# Mutating a nanobody against peptidyl-tRNA hydrolase

The target is peptidyl-tRNA hydrolase from an unclassified Ishigurovirus.

Target sequence, possibly a single domain: MKKCYVFVHRGVKGSYTGIQALHAAVRLVSQNQDHPDIKAWADEFETVVILDGGNSSNMRTIYSLLTFADNPSATFRETDMDNLVTAIAYVPSEVEYMDIENIKLNGIGNLSSSIVDVIANSKTHRG

Starting nanobody, numbered sequentially along the chain: QVQLQESGGGLVAAGGSLRLSCAASGNTSGIIAMGWYRQAPGKERELVASIVGDRYPHYADSVKGRFTISRDNAKNTVYLAMASLKPEDTAVYYCAAGTFEFRDTIGSPDEAFEYWGQGTQVTVSS

Predicted starting complex, target first:
Amino acid sequence: MKKCYVFVHRGVKGSYTGIQALHAAVRLVSQNQDHPDIKAWADEFETVVILDGGNSSNMRTIYSLLTFADNPSATFRETDMDNLVTAIAYVPSEVEYMDIENIKLNGIGNLSSSIVDVIANSKTHRG
Amino acid sequence: QVQLQESGGGLVAAGGSLRLSCAASGNTSGIIAMGWYRQAPGKERELVASIVGDRYPHYADSVKGRFTISRDNAKNTVYLAMASLKPEDTAVYYCAAGTFEFRDTIGSPDEAFEYWGQGTQVTVSS
Repeated sequence: MKKCYVFVHRGVKGSYTGIQALHAAVRLVSQNQDHPDIKAWADEFETVVILDGGNSSNMRTIYSLLTFADNPSATFRETDMDNLVTAIAYVPSEVEYMDIENIKLNGIGNLSSSIVDVIANSKTHRG
Repeated sequence: QVQLQESGGGLVAAGGSLRLSCAASGNTSGIIAMGWYRQAPGKERELVASIVGDRYPHYADSVKGRFTISRDNAKNTVYLAMASLKPEDTAVYYCAAGTFEFRDTIGSPDEAFEYWGQGTQVTVSS
């Protein structure tokens, strides 16, 4: 049930996609060890979904939406890419997860928070 | 810098409506989100509503269904339509705007809003 969604900048290619996502997810867990949703995901469910985060402007929009979401998130900056924010990791709350699934199945939007609409409508990062 | 000017506050009977406006001027490039906070006497300032871009609103539970936030990006103006007003909504309402610069971890939006208006009084009589 619990998943970690990682938005990876469109400019990240190939195997670097997974590496950026790994860094962001590790930071999410490291910075939020006592958070029940994040701990449950890390200890039990462990599913990761890598999404196309678009260009830098779109990554900033995602970042700002996450400040209003139910749970903490984490970013990663790649020094080899001029400190570009390459990845943003997020484990939704139970309510947010259910809304994401409803949007995917039924097309219903804006049920809990704006990030759920974005997650539900984002495409898998192609690398 | 960015300057925020609120308008539309006033006195209204319980059950009534008001519409607040906030115009941003100055160097508004880079503003990603705008929002409204309120502070009642003796209370801490609290987030009422915010909008990222012009299409991603967020509302405090206490106002959900009664208040509507919208933003006209061309005019750099944010609006708060307030309906079914209650005496508990009495407060000074502050407009806020932010660039939401990236951080390693995302805290509360209170830390991300950099620019604040002077406030406009909303008083709801019983």

No experiment stands behind these structures or binding outcomes; all are computed predictions.

1. Does D104G/F113Y improve binding to the target? No, predicted binding is far worse. In the binder's CDR3, Asp104 forms a salt bridge with the target's Arg27, and Phe113 rests against the target's Phe68. Glycine removes the charge, tyrosine adds a hydroxyl to a nonpolar contact, and the design has no reliable bound structure. Either mutation could be responsible, and neither is kept.

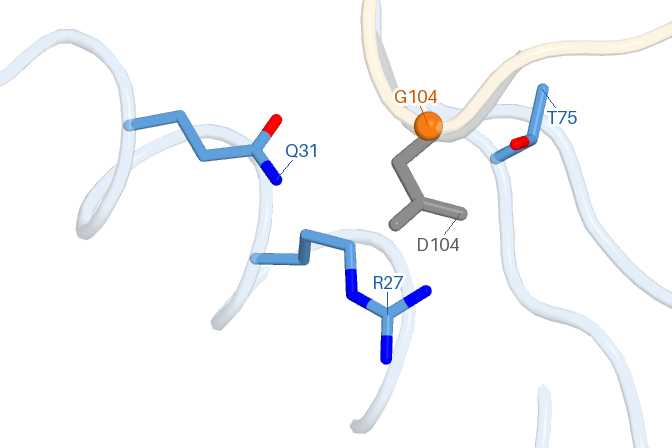
D104G near the target's Arg27, Gln31 and Thr75, with the old side chain gray, the new one orange and target residues blue. Throughout, dashed lines are the polar contacts of just the one model drawn; the text goes by what most predictions agree on, which may be fewer bonds.

2. Were the binder to carry F100V, how would it fare against the parent sequence? Far worse, by prediction. Phe100 in CDR3 lies against Tyr63, Ser64, Thr67 and Phe68 on a target helix. With valine, the binder cannot be placed with confidence. Valine is hydrophobic too, but probably too short to cover the same surface.

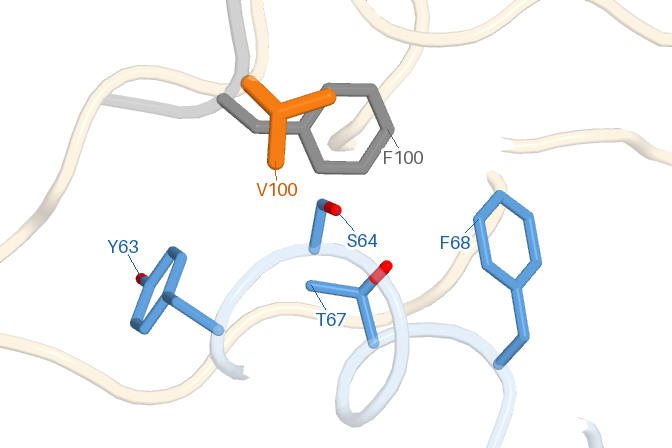
F100V beside the target's Tyr63, Ser64, Thr67 and Phe68.

3. Does D104W reduce binding? Yes, it is expected to reduce it greatly. A bulky, neutral ring replaces the carboxylate that pairs with the target's Arg27, and no dependable complex emerges. Both replacements of Asp104 remove its charge, which suggests that the acid matters, though tryptophan may also crowd the site.

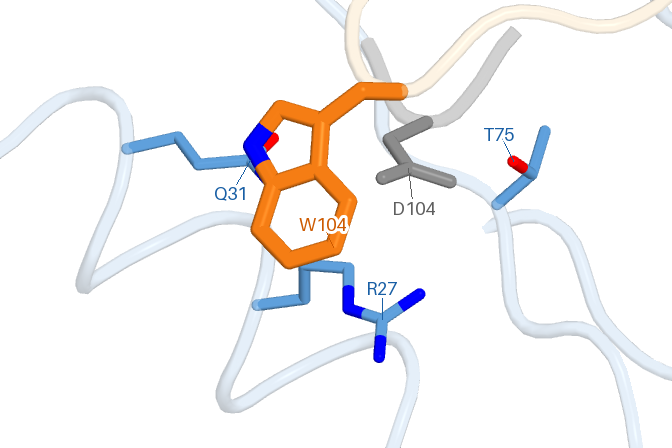
D104W with the target's Arg27, Gln31 and Thr75.

4. Does F100T help or hurt? It hurts predicted binding severely, leaving the binder's placement uncertain. Threonine is about as small as valine and more polar, so it too seems a poor substitute for a ring spanning the target's Tyr63 and Phe68.

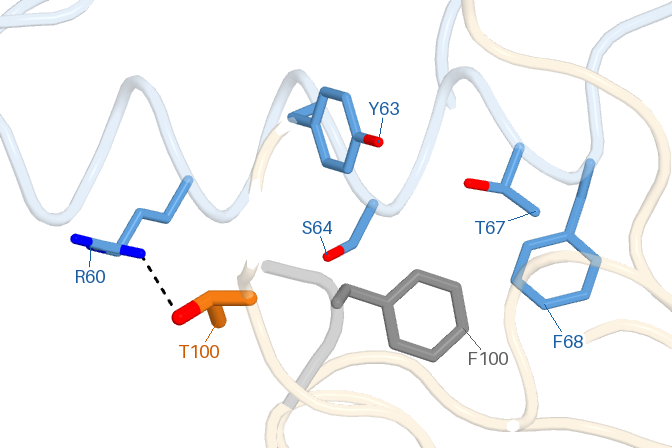
F100T among the target's Arg60, Tyr63, Ser64, Thr67 and Phe68.

5. Will the target be bound less tightly after F100Y? Yes, far less tightly, the prediction says. Tyrosine preserves the ring that meets the target's helix, yet again no trustworthy complex forms. Size and aromaticity are apparently not enough, and the snug site may have no room for a hydroxyl.

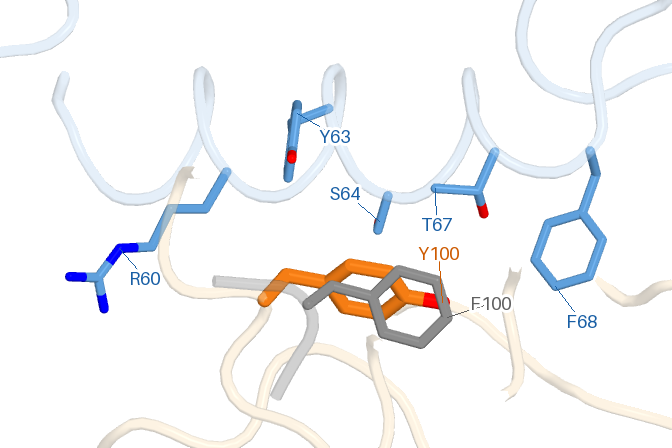
F100Y among the target's Arg60, Tyr63, Ser64, Thr67 and Phe68.

6. Would swapping the parent sequence for the P109E design improve our hit? No, it is a large predicted setback. Pro109 in CDR3 sits against the target's Thr67 and Phe68, whereas the glutamate design has no convincing bound arrangement. Glutamate brings a charge to a largely nonpolar patch and frees a backbone that proline restrains, and either could be costly.

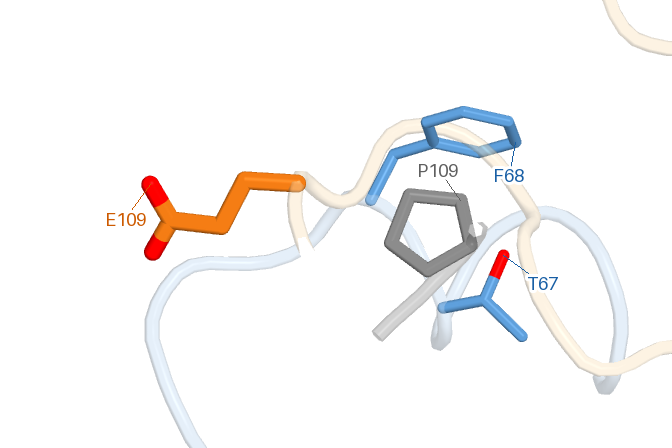
P109E laid onto the parent's pose, beside the target's Thr67 and Phe68.

7. Does R103Y improve binding? No, computed binding is much worse, with no credible docked structure. Arg103 in CDR3 makes backbone hydrogen bonds with the target's Tyr63 and Thr75. Tyrosine could in principle preserve such bonds, so the contacts do not explain the loss. The parent sequence is still the starting one.

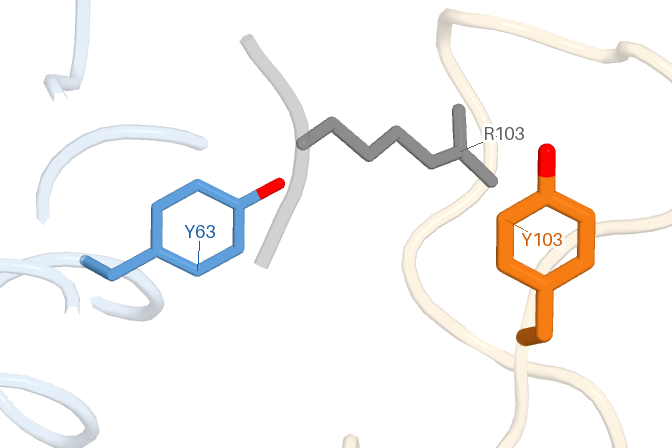
R103Y laid onto the parent's pose, near the target's Tyr63.

8. How would a binder carrying G107P fare? Better than the parent sequence, by prediction. Gly107 in CDR3 only grazes the target's Thr67, and proline brushes both Thr67 and Tyr63. So little added contact hardly accounts for the gain. Trading the most flexible residue for the most constrained may help hold the loop in its bound shape. G107P joins the parent sequence.

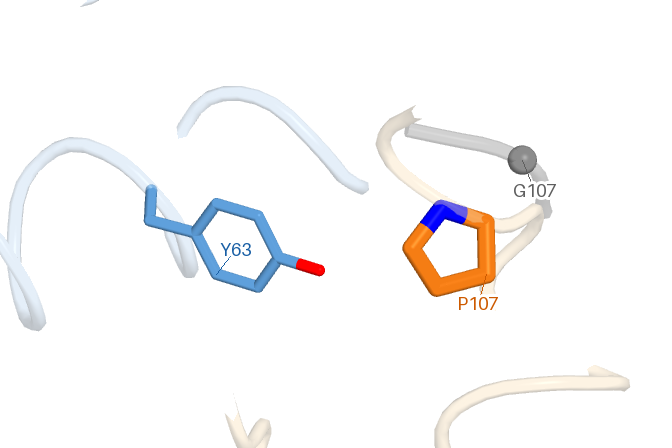
G107P near the target's Tyr63.

9. Does G53N/I106P reduce binding? No, it increases predicted binding. Gly53 in CDR2 has no lasting contact, while asparagine's amide offers a polar partner, and the residue now hydrogen-bonds to the target's Thr61. In CDR3, Ile106 lies against the target's Tyr63, Leu66, Thr67 and Ser73; proline keeps Tyr63 and Ser73 and exchanges the others for Ala74.

Elsewhere, the binder's Asp104 gains a backbone hydrogen bond with the target's Gln31, its Thr105 eases away from Gln31, and its Glu101 loses a backbone bond with Tyr63. The new bond to Thr61, a stiffer loop or both could explain the gain. The two mutations are carried forward together.

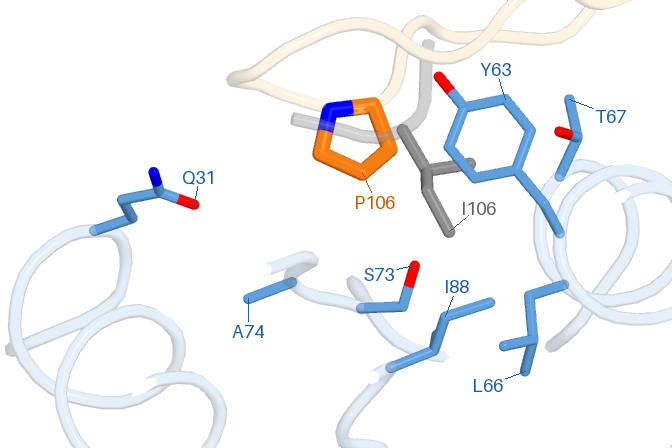
I106P with the target's Tyr63, Leu66, Thr67, Ser73 and Ala74.

10. Does F102L help or hurt? It hurts, in the prediction. Phe102 in CDR3 nestles among the target's Met59, Arg60, Tyr63 and Val85. The smaller leucine keeps Tyr63, Val85 and a backbone hydrogen bond with Arg77, but no longer reaches Met59 or Arg60. The binder's Val52 also loses the target's Phe68, and Asp104 trades its Gln31 bond for the Arg27 salt bridge, absent in this parent. The cost may lie in the thinner packing or in these wider shifts. Phe102 stays.

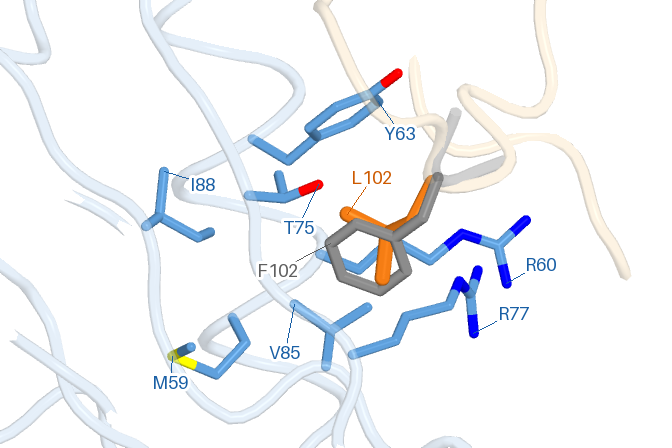
F102L among the target's Met59, Arg60, Tyr63, Arg77 and Val85.

11. Will the target be held less tightly after A112P? Yes, less tightly, as modelled. Ala112 in CDR3 just skims the target's Thr67, and proline presses against both Thr67 and Phe68. However, the binder's Pro109 loses Thr67, its Val52 loses Phe68, and its Asp104 loses the backbone bond with Gln31. The new contact seems to come at the expense of established ones, so alanine remains.

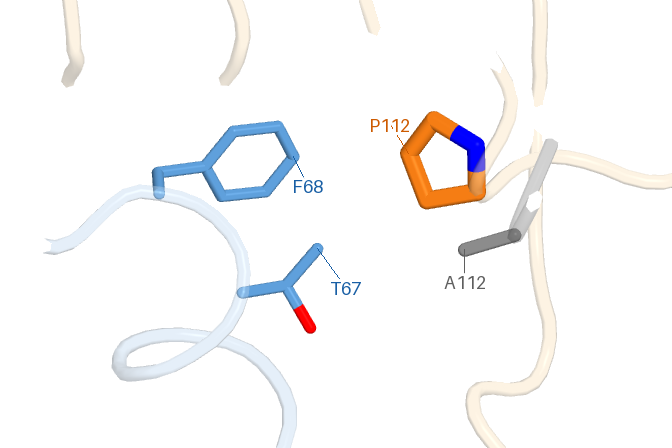
A112P beside the target's Thr67 and Phe68.

12. Would the Y56G design give us a better hit? No, it is a predicted setback. Tyr56 in CDR2 covers the target's Thr61, Leu65, Ser114 and Val118. Glycine gives up that packing and makes only a backbone hydrogen bond with Ser114, while the binder's Pro57 loses its bond to Ser114 and Asn53 its bond to Thr61. The ring probably both fills this patch and steadies its neighbours, and it is retained.

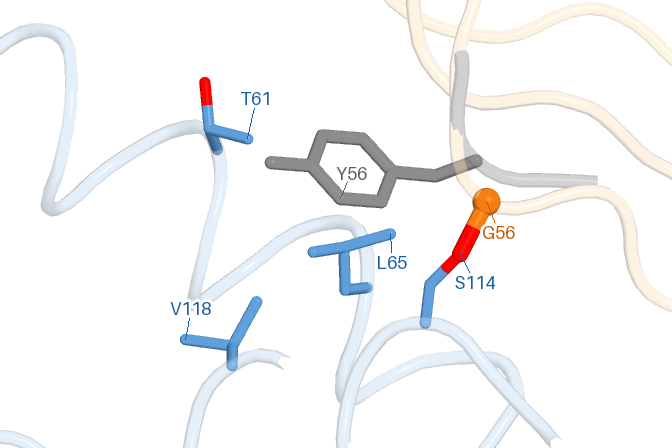
Y56G with the target's Thr61, Leu65, Ser114 and Val118.

13. Does P107L improve binding? No, it is expected to be roughly neutral. Proline lightly touches the target's Tyr63 and Thr67, and leucine only Thr67. The binder's Pro106 also slips off Tyr63 and Ser73, without evident cost. Perhaps the earlier gain here comes from replacing glycine more than from proline itself. The parent sequence keeps Pro107.

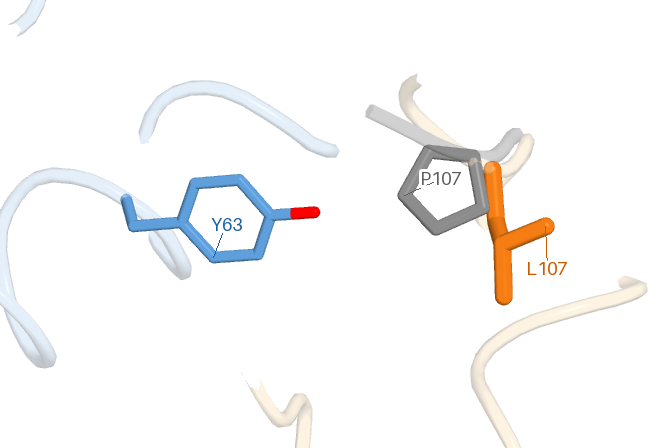
P107L near the target's Tyr63.

14. Were the binder to carry T105P, how would it compare with the parent sequence? It is predicted to do better. Threonine and proline alike make only glancing contact with the target's Gln31. Next door in CDR3, though, Asp104 regains the Arg27 salt bridge and replaces its backbone bond with Gln31 by another hydrogen bond to that residue, while the binder's Tyr56 loses Val118. A run of prolines at 105 to 107 plausibly holds the aspartate toward its partners. T105P is carried forward.

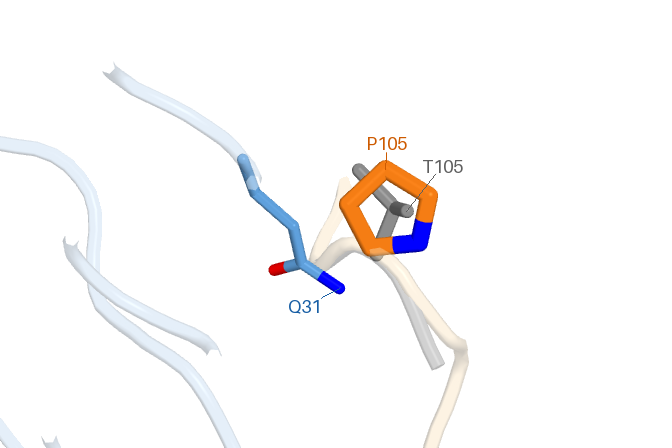
T105P near the target's Gln31.

15. Does F100Y reduce binding in this new parent sequence? Yes, predicted binding drops sharply. Phe100 here makes a backbone hydrogen bond with the target's Arg60 and lies against Ser64, Thr67 and Phe68. Tyrosine keeps Ser64 and Thr67 and picks up Tyr63, but loses Phe68 and the Arg60 bond. The binder's Val52 loses Phe68 too. Its Tyr56 regains Val118 and its Phe102 a backbone bond with Arg77, evidently too little to compensate. The hydroxyl seems to disturb the fit around Phe68, and phenylalanine stays.

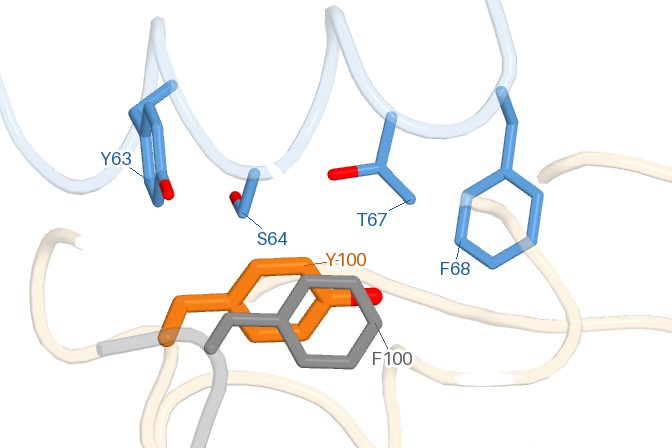
F100Y beside the target's Tyr63, Ser64, Thr67 and Phe68.

16. And with T105P in place, does F102L help or hurt? Neither: computed binding is about the same. Leucine again keeps the target's Tyr63 and Val85 and gives up Met59 and Arg60, but now also lies against Thr75 and Arg77, and contacts elsewhere hold. The stiffer loop may accommodate a smaller side chain better, so the earlier penalty appears to depend on context. The parent sequence is unchanged.

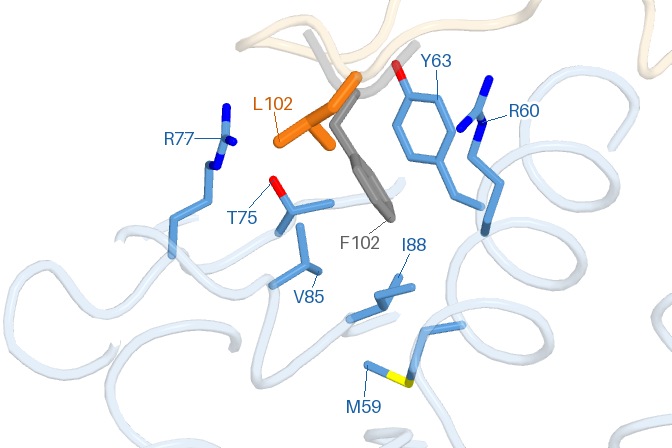
F102L among the target's Met59, Arg60, Tyr63, Thr75, Arg77 and Val85.

The best design overall is that of paragraph 14, carrying G53N/T105P/I106P/G107P. It is predicted to bind far better than the starting nanobody, with a confidently modelled interface.

Final sequence: QVQLQESGGGLVAAGGSLRLSCAASGNTSGIIAMGWYRQAPGKERELVASIVNDRYPHYADSVKGRFTISRDNAKNTVYLAMASLKPEDTAVYYCAAGTFEFRDPPPSPDEAFEYWGQGTQVTVSS

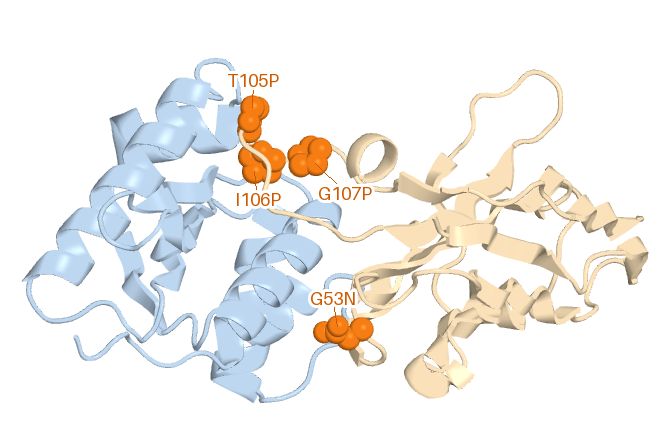
The final complex, with the target pale blue, the binder pale orange and the side chains that differ from the start as orange spheres.

So what does this target want from a binder? The predictions favor close, largely nonpolar coverage of its helical face from Met59 to Phe68. The target's Phe68 is a hub, surrounded by the binder's Leu47, Ser50, Val52, His58, Phe100, Pro109 and Phe113. Position 100 calls for phenylalanine, and 56 for a large side chain such as tyrosine over the target's Thr61 and Leu65. Position 102 suits a hydrophobic residue against Tyr63 and Val85, with phenylalanine more dependable than leucine.

Around this core, the favored design sets the binder's Asp104 against the target's Arg27 and Gln31, and Glu101 against Arg60, though that last pairing is never varied. It keeps Arg103, and has Asn53 bonding to Thr61, a mutation tried only alongside I106P. At 105 to 107 the predictions favor a restrained, proline-rich loop, with leucine tolerated at 107. They argue against valine, threonine or tyrosine at 100, a bulky neutral residue at 104, tyrosine at 103, glycine at 56, glutamate at 109 and proline at 112.